# Reading Mutants of a Minibinder for an Elysia marginata Pol Polyprotein

The target is the Retrovirus-related Pol polyprotein from Elysia marginata, possibly one domain of it.

Target sequence: MSYFDPSKPTDIIVDASPCGLGAILTQKGHVICYGSRALTQVESRYSQTEREMLAVVYGVEKFYMYLYGSKFTVTTDHKPLLGIVNSSKPCSTRFERWRLRLMPYEFNLGYSPGKLS

Starting binder, the first parent sequence: SEAEKIMKKIEYYIKKLKEINRTGKILSEKEARELVKNIIELMLAGRRLSAKSKDKKEAKYRMNRLKEIAKLLPKNPKLFFAYLKELQ

The predicted pose of the binder on its target:
């Protein structure tokens, strides 16, 4: 694992499965740290898109000490999420509340098909 | 108009949060909770108004000002904790 360097571009890679959330903090392809947690019983019944959005919220908040105050990139393998995160259109109360939790941060959301790159 | 009333509230809360952050004013739990609830209601109303707006420049400006509110919250830990808790 590598040490965090504030002068380098920062990326997080997020993933969701039916049972858990994962996030990896990277710089220039080197892993700085990672986190995971199990979904609660309620969260396990969310849609795939909801779980992937929750993974973004989880990853950003997990690594806030590295991420707040600078611009970073979040990478997902769930392409529909790009439309939801970047849209100003009304959506469910759950998504709106997650958008508000992310609002203090500056990031681009990117898509990478297949397994986490 | 509704847009004017919302923009006045947005600017009011930007000024209020900047003053709280500048002075280091200590808020009670009740004060923090009330301020946060009002801010969340305003942010939801402002986002809904912007989604309906035909004036894209005005909507973008409003969203940027709402983001300014959001960026001011983490500078006061009690307010930020209340904000995250209310949004859970």
């Amino acid at each position: 694992m590598s040490y965090f360097d504030p002068s380098k571009p920062t990326d997080i890679i997020v993933d969701a499965s039916p049972c858990g959330l994962g996030a990896i903090l990277t710089q220039k392809g080197h892993v700085i740290c990672y986190g995971s947690r199990a979904l609660t019983q309620v969260e396990s019944r969310y849609s795939q898109t909801e779980r992937e959005m929750l993974a973004v919220v989880y990853g950003v908040e997990k690594f806030y000490m590295y991420l707040y105050g600078s611009k970073f990139t979040v990478t997902t393998d769930h392409k529909p999420l790009l439309g939801i995160v970047n849209s100003s259109k009304p959506c469910s109360t759950r998504f709106e509340r997650w958008r508000l939790r992310l609002m203090p941060y500056e990031f681009n959301l990117g898509y990478s098909p297949g397994k986490l790159s | 108009s509704e847009a004017e009333k919302i923009m006045k509230k947005i600017e009011y809360y930007i000024k209020k949060l900047k003053e709280i952050n500048r002075t280091g004013k200590i808020l009670s739990e009740k004060e923090a909770r009330e301020l946060v609830k009002n801010i969340i209601e305003l942010m939801l109303a402002g986002r809904r108004l912007s989604a309906k707006s035909k004036d894209k420049k005005e909507a973008k400006y409003r969203m940027n000002r709402l983001k300014e509110i959001a960026k001011l919250l983490p500078k006061n830990p009690k307010l930020f904790f209340a904000y995250l808790k209310e949004l859970q």

Nothing here has been made or tested in a laboratory: the structures are computed, and every effect on binding is a prediction.

1. Should I expect isoleucine in place of Leu87 to leave binding to the target intact, or change it? Leu87 sits in the binder's helix 4, where its side chain lies against the target's Arg97, Leu100 and Arg101 and its backbone hydrogen-bonds to Arg97. Change it, for the worse, and by a wide predicted margin. A mutant becomes the parent sequence only if it is predicted to be better, so leucine stays. The model settles on no reliable placement for this mutant, so no new contacts can be read. Isoleucine is as greasy as leucine but branches differently, so shape probably matters here.

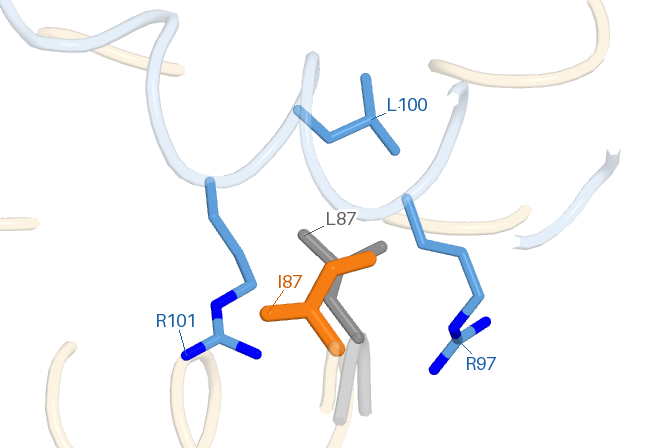
Isoleucine in place of Leu87, with the old side chain gray, the new one orange and the target's Arg97, Leu100 and Arg101 blue. Each close-up shows one of several predicted models, with close polar atoms joined by dashes; a bond that most other predictions lack is treated as absent in the text.

2. Is a mutant with tyrosine in place of the same Leu87 predicted to bind the target more weakly than the parent sequence, or more strongly? The contacts at stake are again those with the target's Arg97, Leu100 and Arg101. More weakly, most likely, and the predicted loss is large; the parent sequence is kept. Again the modelled complex is too uncertain to show what Tyr87 touches. Tyrosine is bulkier than leucine and carries a polar hydroxyl, which may suit this site poorly.

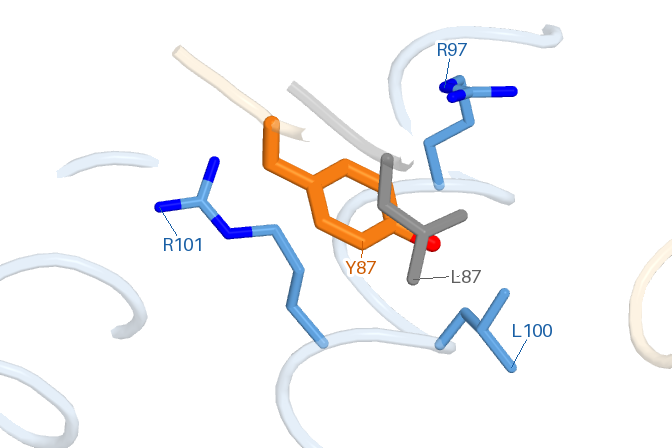
Tyrosine in place of Leu87, near the target's Arg97, Leu100 and Arg101.

3. Could you describe how the mutant with asparagine in place of Lys67 fares against the parent sequence? Lys67, in helix 3, forms a salt bridge with the target's Glu106, uses its side chain to hydrogen-bond to the backbone of Met103 and Tyr105, and rests on Met103. It is predicted to fare worse, and lysine stays. Asn67 only grazes Met103. Asparagine is shorter and uncharged, so it cannot replace the salt bridge, a likely reason for the loss.

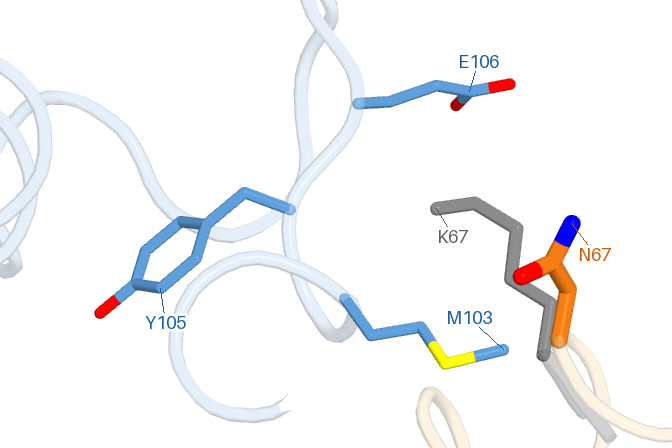
Asparagine in place of Lys67, near the target's Met103, Tyr105 and Glu106.

4. Should I expect arginine in place of Lys67, leucine in place of Ala70 and glutamine in place of Tyr83, all together, to leave binding intact, or change it? Lys67 holds Glu106 as before; Ala70, also in helix 3, lies against the target's Met103 and Pro104; Tyr83, in helix 4, covers Leu100 and hydrogen-bonds to its backbone. Change it, for the worse, with a large predicted drop, so none of the three is kept. No trustworthy pose emerges, and the trio cannot show which replacement does the harm.

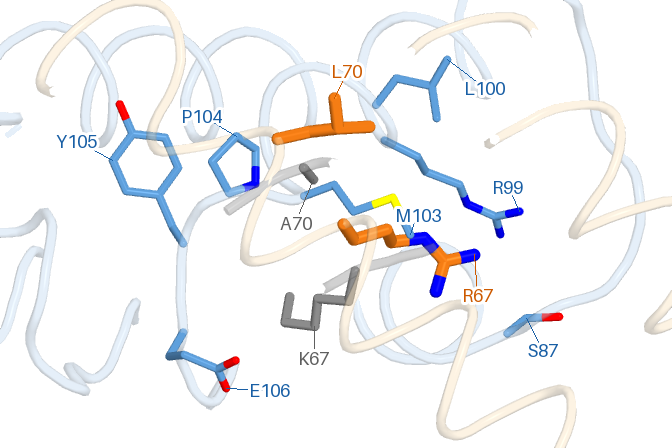
Arginine in place of Lys67 and leucine in place of Ala70, laid onto the earlier design's pose, with the target's Ser87, Arg99, Leu100, Met103, Pro104, Tyr105 and Glu106.

5. Is a mutant with methionine in place of Lys67 predicted to bind more weakly than the parent sequence, or more strongly? The lysine's salt bridge to the target's Glu106, its hydrogen bonds and its contact with Met103 are all in question. More weakly, most likely, and lysine remains. Met67 still lies against the target's Met103, but the salt bridge and hydrogen bonds are gone. Methionine has length without charge, which suggests that greasy contact alone is not enough here.

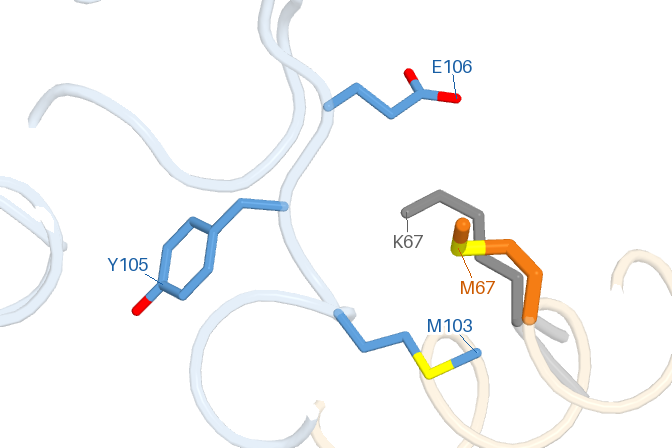
Methionine in place of Lys67, near the target's Met103, Tyr105 and Glu106.

6. Could you describe how the mutant with glutamine in place of Ala70 fares? The small alanine nestles against the target's Met103 and Pro104. It is predicted to fare far worse than the parent sequence, which is retained. The model gives no dependable position for Gln70. The new side chain is both larger and polar, and either property could be unwelcome beside those nonpolar residues.

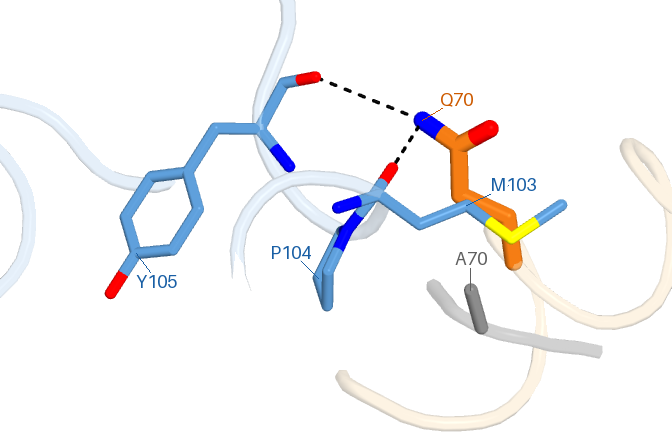
Glutamine in place of Ala70, near the target's Met103, Pro104 and Tyr105.

7. Should I expect histidine in place of Arg47, proline in place of Lys71 and glutamic acid in place of Gln88 to leave binding intact, or change it? Arg47, in helix 2, pairs with the target's Glu96 but sits near the like-charged Arg99. Lys71, in helix 3, forms a salt bridge with Glu106 and a backbone hydrogen bond to Tyr68. Gln88, in the loop at the chain's end, just grazes Arg97 and Arg101. Change it, for the worse, and heavily, by prediction; the parent sequence stands. The pose is unreliable, and with three replacements at once the cause stays open.

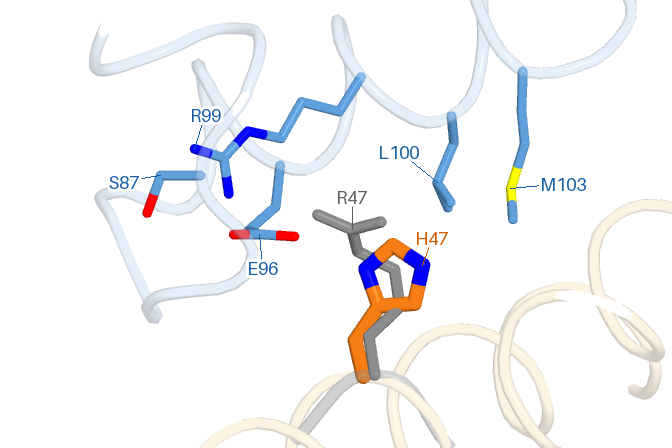
Histidine in place of Arg47, laid onto the earlier design's pose, with the target's Ser87, Glu96, Arg99, Leu100 and Met103.

8. Is a mutant with aspartic acid in place of Lys67, isoleucine in place of Ala70 and phenylalanine in place of Lys71 predicted to bind more weakly, or more strongly? Both lysines pair with the target's Glu106, while Ala70 lies on Met103 and Pro104. More weakly, most likely, by a large predicted margin, and all three are dropped. No clear pose is available. Together they remove two positive charges near Glu106 and add a negative one, a plausible problem, though the separate effects cannot be told apart.

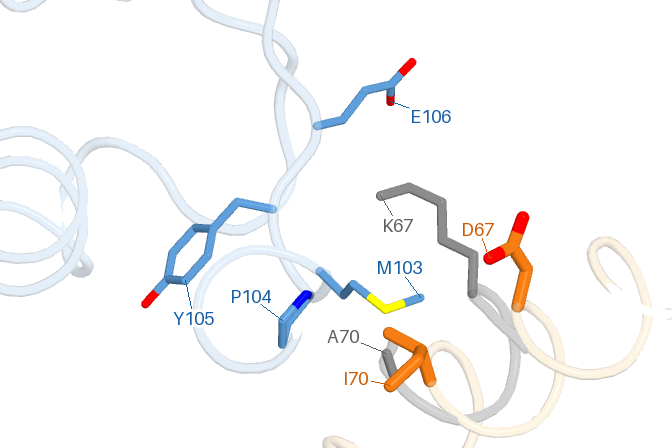
Aspartic acid in place of Lys67 and isoleucine in place of Ala70, near the target's Met103, Pro104, Tyr105 and Glu106.

9. Could you describe how the mutant with isoleucine in place of Leu44 fares? Leu44, in helix 2, lies against the target's Leu100. It is predicted to fare better, and it becomes the new parent sequence. Ile44 keeps the same contact with Leu100. Both side chains are nonpolar and equal in size, so the contacts do not explain the gain.

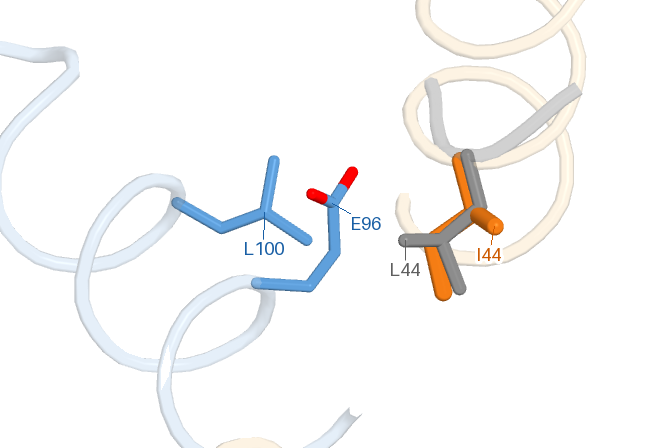
Isoleucine in place of Leu44, near the target's Glu96 and Leu100.

10. Should I expect valine in place of Leu87, now alongside Ile44, to leave binding intact, or change it? The leucine still covers the target's Arg97, Leu100 and Arg101. Change it, for the worse, with a large predicted loss, so Leu87 stays. Val87 keeps Leu100 and Arg101 but loses Arg97, and Lys67 gives up its salt bridge with Glu106. Valine is smaller, and probably fills the site less well.

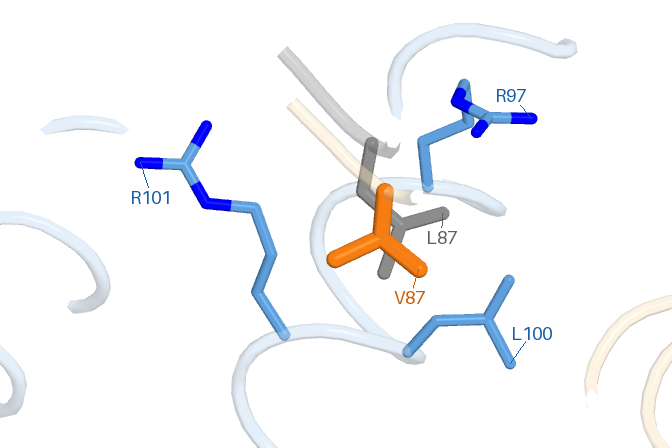
Valine in place of Leu87, near the target's Arg97, Leu100 and Arg101.

11. Is a mutant with leucine in place of Met43 predicted to bind more weakly than the parent sequence, or more strongly? Met43, in helix 2, lies against the target's Leu100 and Met103. More strongly, most likely, and this mutant is carried forward as the parent sequence. Leu43 touches the same two residues. The site evidently accepts either nonpolar side chain, but the contacts do not say why leucine is favored.

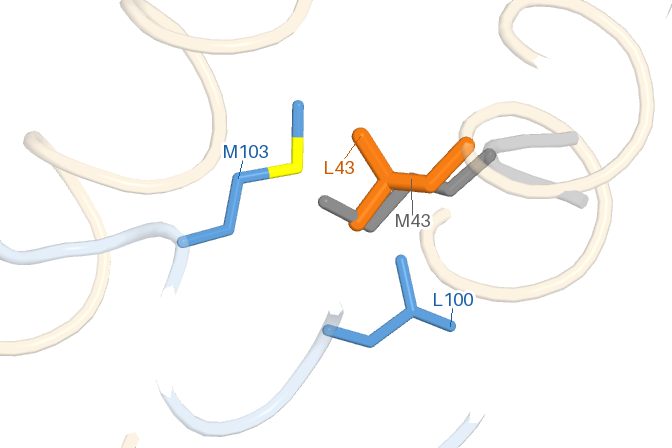
Leucine in place of Met43, near the target's Leu100 and Met103.

12. Could you describe how the mutant with aspartic acid in place of Glu41 fares? Glu41, in helix 2, has no lasting contact with the target. It is predicted to fare about equally, and the parent sequence is kept. Asp41 touches nothing either, though Phe80 now reaches the target's Pro104. The negative charge is preserved away from the interface, consistent with little change.

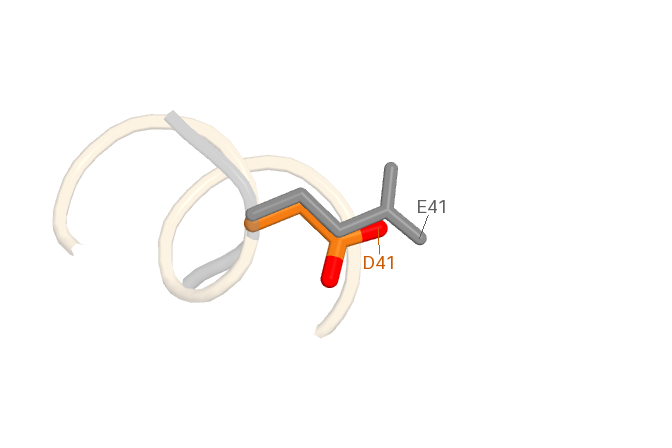
Aspartic acid in place of Glu41, with no target residue close enough to be drawn.

13. Should I expect arginine in place of Lys60, arginine in place of Lys67 and tryptophan in place of Phe80 to leave binding intact, or change it? Lys60 touches nothing on the target; Lys67 holds Glu106 and the backbone of Met103 and Tyr105; Phe80, in helix 4, lies on Tyr64. Change it, for the worse, by prediction, and the parent sequence stays. Arg67 merely brushes Met103, Trp80 shifts to Pro104, and Arg60 remains idle. The lost salt bridge may contribute, but the replacements are not separated.

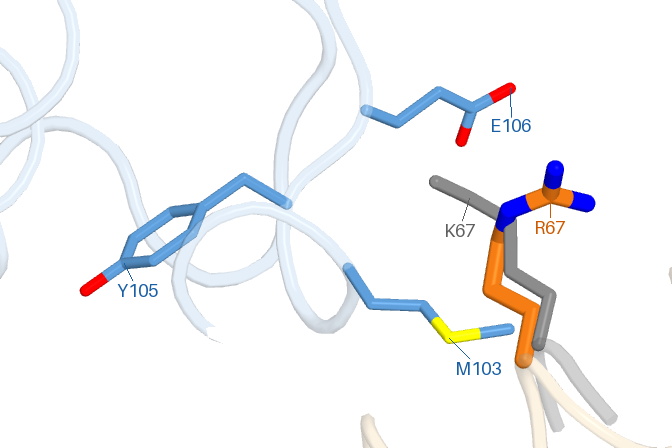
Arginine in place of Lys67, near the target's Met103, Tyr105 and Glu106.

14. Is a mutant with alanine in place of Leu43, threonine in place of Lys71 and arginine in place of Lys75 predicted to bind more weakly, or more strongly? Leu43 covers the target's Leu100 and Met103; Lys71 touches Pro104, pairs with Glu106 and hydrogen-bonds through its backbone to Tyr68; Lys75 lightly touches Tyr68. More weakly, most likely, and much so; nothing is carried forward. Ala43 scarcely reaches Leu100, Thr71 keeps only the backbone bond, and Arg75 is as marginal as before, while Ala51 gains contact with Pro90. Lost nonpolar surface and lost charge are both possible causes.

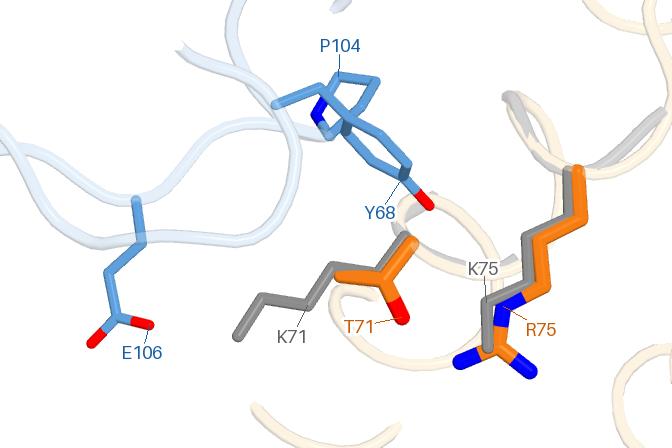
Threonine in place of Lys71 and arginine in place of Lys75, near the target's Tyr68, Pro104 and Glu106.

15. Could you describe how the mutant with arginine in place of Leu43 fares? That leucine rests on the target's Leu100 and Met103. It is predicted to fare far worse, and Leu43 stays. The modelled pose is too doubtful to reveal new contacts. A likely reason is that a charged side chain is a poor match for two nonpolar neighbors.

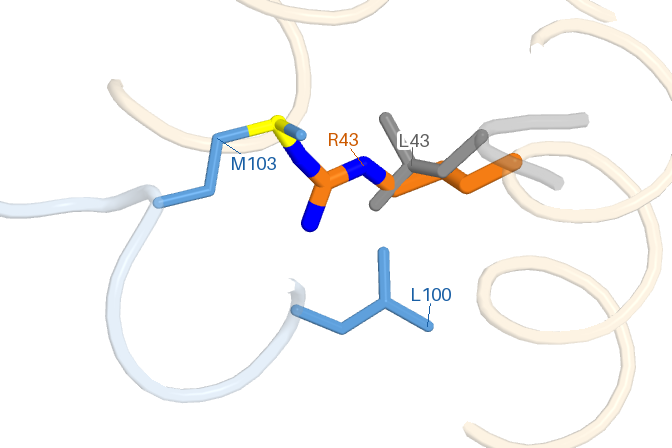
Arginine in place of Leu43, near the target's Leu100 and Met103.

16. Should I expect arginine in place of Pro74 to leave binding intact, or change it? Pro74, in helix 3, lies against the target's Tyr68 and Pro104. Change it, for the worse, by prediction, so proline is kept. Yet Arg74 holds both contacts, adds Tyr105 and hydrogen-bonds to the backbone of Tyr64, and Phe80 gains Pro104. Meanwhile Lys71 loses its backbone bond to Tyr68 and its contact with Pro104, which may outweigh the gains.

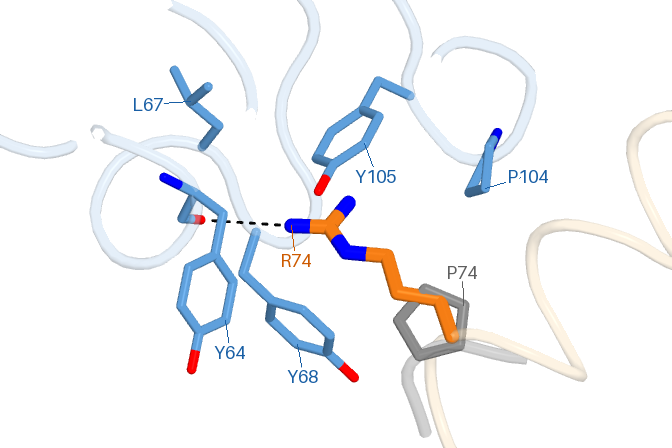
Arginine in place of Pro74, near the target's Tyr64, Leu67, Tyr68, Pro104 and Tyr105.

17. Is a mutant with tyrosine in place of Arg47, tyrosine in place of Lys67 and glutamic acid in place of Gln88 predicted to bind more weakly, or more strongly? Arg47 now lies along the target's Arg99 and Met103, despite the like charge of Arg99; Lys67 keeps its bonds to Glu106 and the backbone; Gln88 grazes Arg97 and Arg101. More weakly, most likely, by a wide margin, and the parent sequence remains. Tyr47 meets Arg101, Tyr67 meets Arg97, Leu100 and Arg101, Glu88 touches nothing steadily, and Lys71 loses Pro104. The missing charge at 67 may matter, but the trio hides each share.

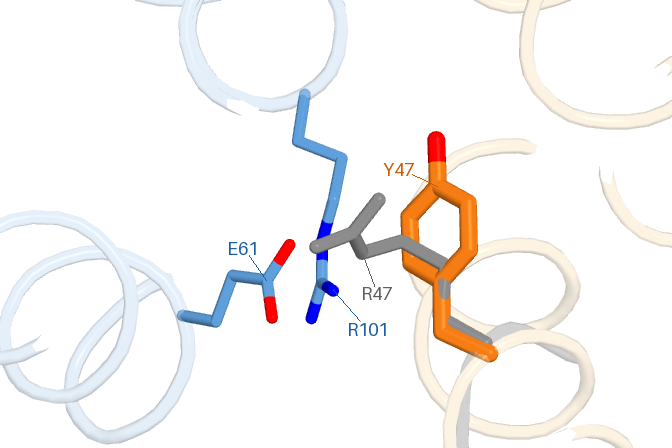
Tyrosine in place of Arg47, with the old binder laid onto the new pose and the target's Glu61 and Arg101.

18. Could you describe how the mutant with aspartic acid in place of Glu41, leucine in place of Ile44 and tyrosine in place of Phe80 fares? Glu41 is idle, Ile44 lies on the target's Glu96 and Leu100, and Phe80 lies on Tyr64. It is predicted to fare better, and it becomes the parent sequence. Asp41 is still idle and Leu44 keeps both contacts. Tyr80 stays on Tyr64 and adds a hydrogen bond to Tyr105, while Lys75 gains Tyr68 and Leu84 gains Glu61. Tyrosine's hydroxyl makes that bond possible, but the gain belongs to the group.

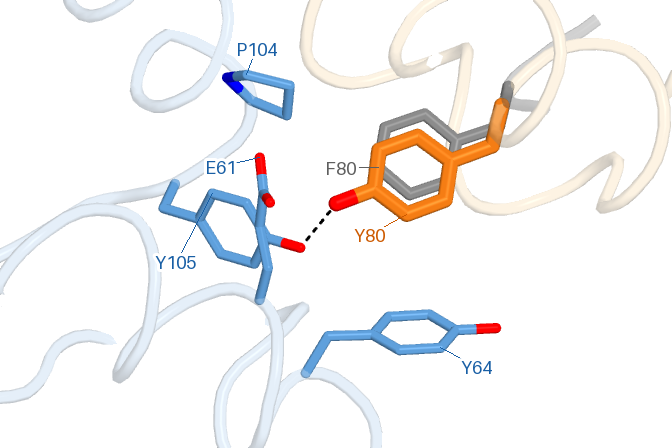
Tyrosine in place of Phe80, near the target's Glu61, Tyr64, Pro104 and Tyr105.

19. Should I expect valine in place of Leu49, arginine in place of Lys71 and methionine in place of Pro74 to leave binding intact, or change it? Leu49, in helix 2, has no steady target contact; Lys71 touches Pro104 and bonds through its backbone to Tyr68; Pro74 lies on Tyr68 and Pro104. Change it, for the worse, by prediction, and the parent sequence stays. Arg71 gains a salt bridge with Glu106, Met74 adds Tyr105, and Arg47 pairs with Glu96. Against that, Arg48 loses its salt bridge with Glu96, Leu44 leaves Glu96 and Lys75 leaves Tyr68. The contacts do not clearly explain the result.

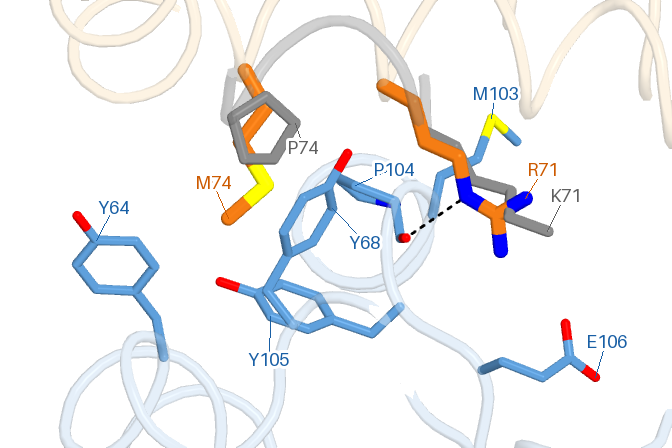
Arginine in place of Lys71 and methionine in place of Pro74, near the target's Tyr64, Tyr68, Met103, Pro104, Tyr105 and Glu106.

The overall best is the mutant with Asp41, Leu44 and Tyr80, which also carries the earlier Leu43. It is predicted to bind far better than the starting binder.

Final binder sequence: SEAEKIMKKIEYYIKKLKEINRTGKILSEKEARELVKNIIDLLLAGRRLSAKSKDKKEAKYRMNRLKEIAKLLPKNPKLYFAYLKELQ

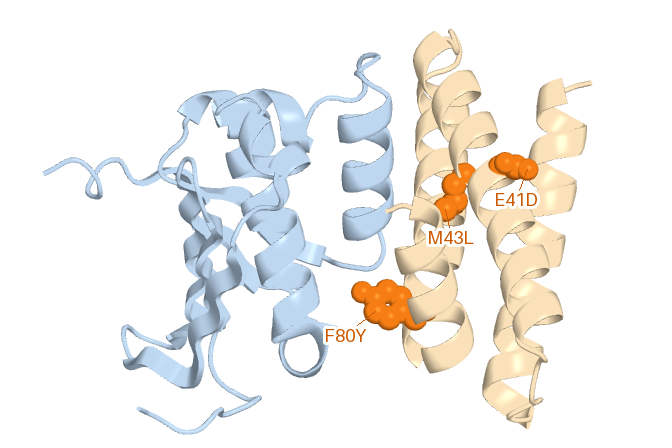
The whole final complex, with the target pale blue, the binder pale orange and the side chains that differ from the start shown as orange spheres.

What does this target want from a binder? The predictions favor nonpolar side chains in helix 2 against the target's Leu100 and Met103. Leucine does best at 43, ahead of methionine, and arginine there is heavily penalized. Position 44 accepts isoleucine or leucine; which is better remains unsettled, because leucine returned in company.

In helix 3, the predictions favor lysine at 67, where its charge meets Glu106 and its side chain reaches the backbone of Met103 and Tyr105. Asparagine and methionine each lose on their own, and arginine, aspartic acid and tyrosine appear only in losing groups. Position 70 favors small alanine: glutamine alone is costly, while leucine and isoleucine were tried only in company. Proline at 74 is favored over arginine. Lysine at 71 is best left alone, though its replacements were never tested singly.

In helix 4, leucine at 87 is the firmest preference, since isoleucine, valine and tyrosine each carry a large predicted cost. At position 80, phenylalanine and tyrosine both lie on Tyr64, and tyrosine can also bond to Tyr105, although its own contribution is not isolated; tryptophan appeared only in a losing group. Tyr83 covers Leu100 and is worth keeping, on thinner evidence.

What the predictions advise against is charge at 43, a large polar side chain at 70, loss of the lysine at 67 and any reshaping of Leu87. New contacts are no guarantee either: arginine at 74 gains several and is still predicted to bind less well.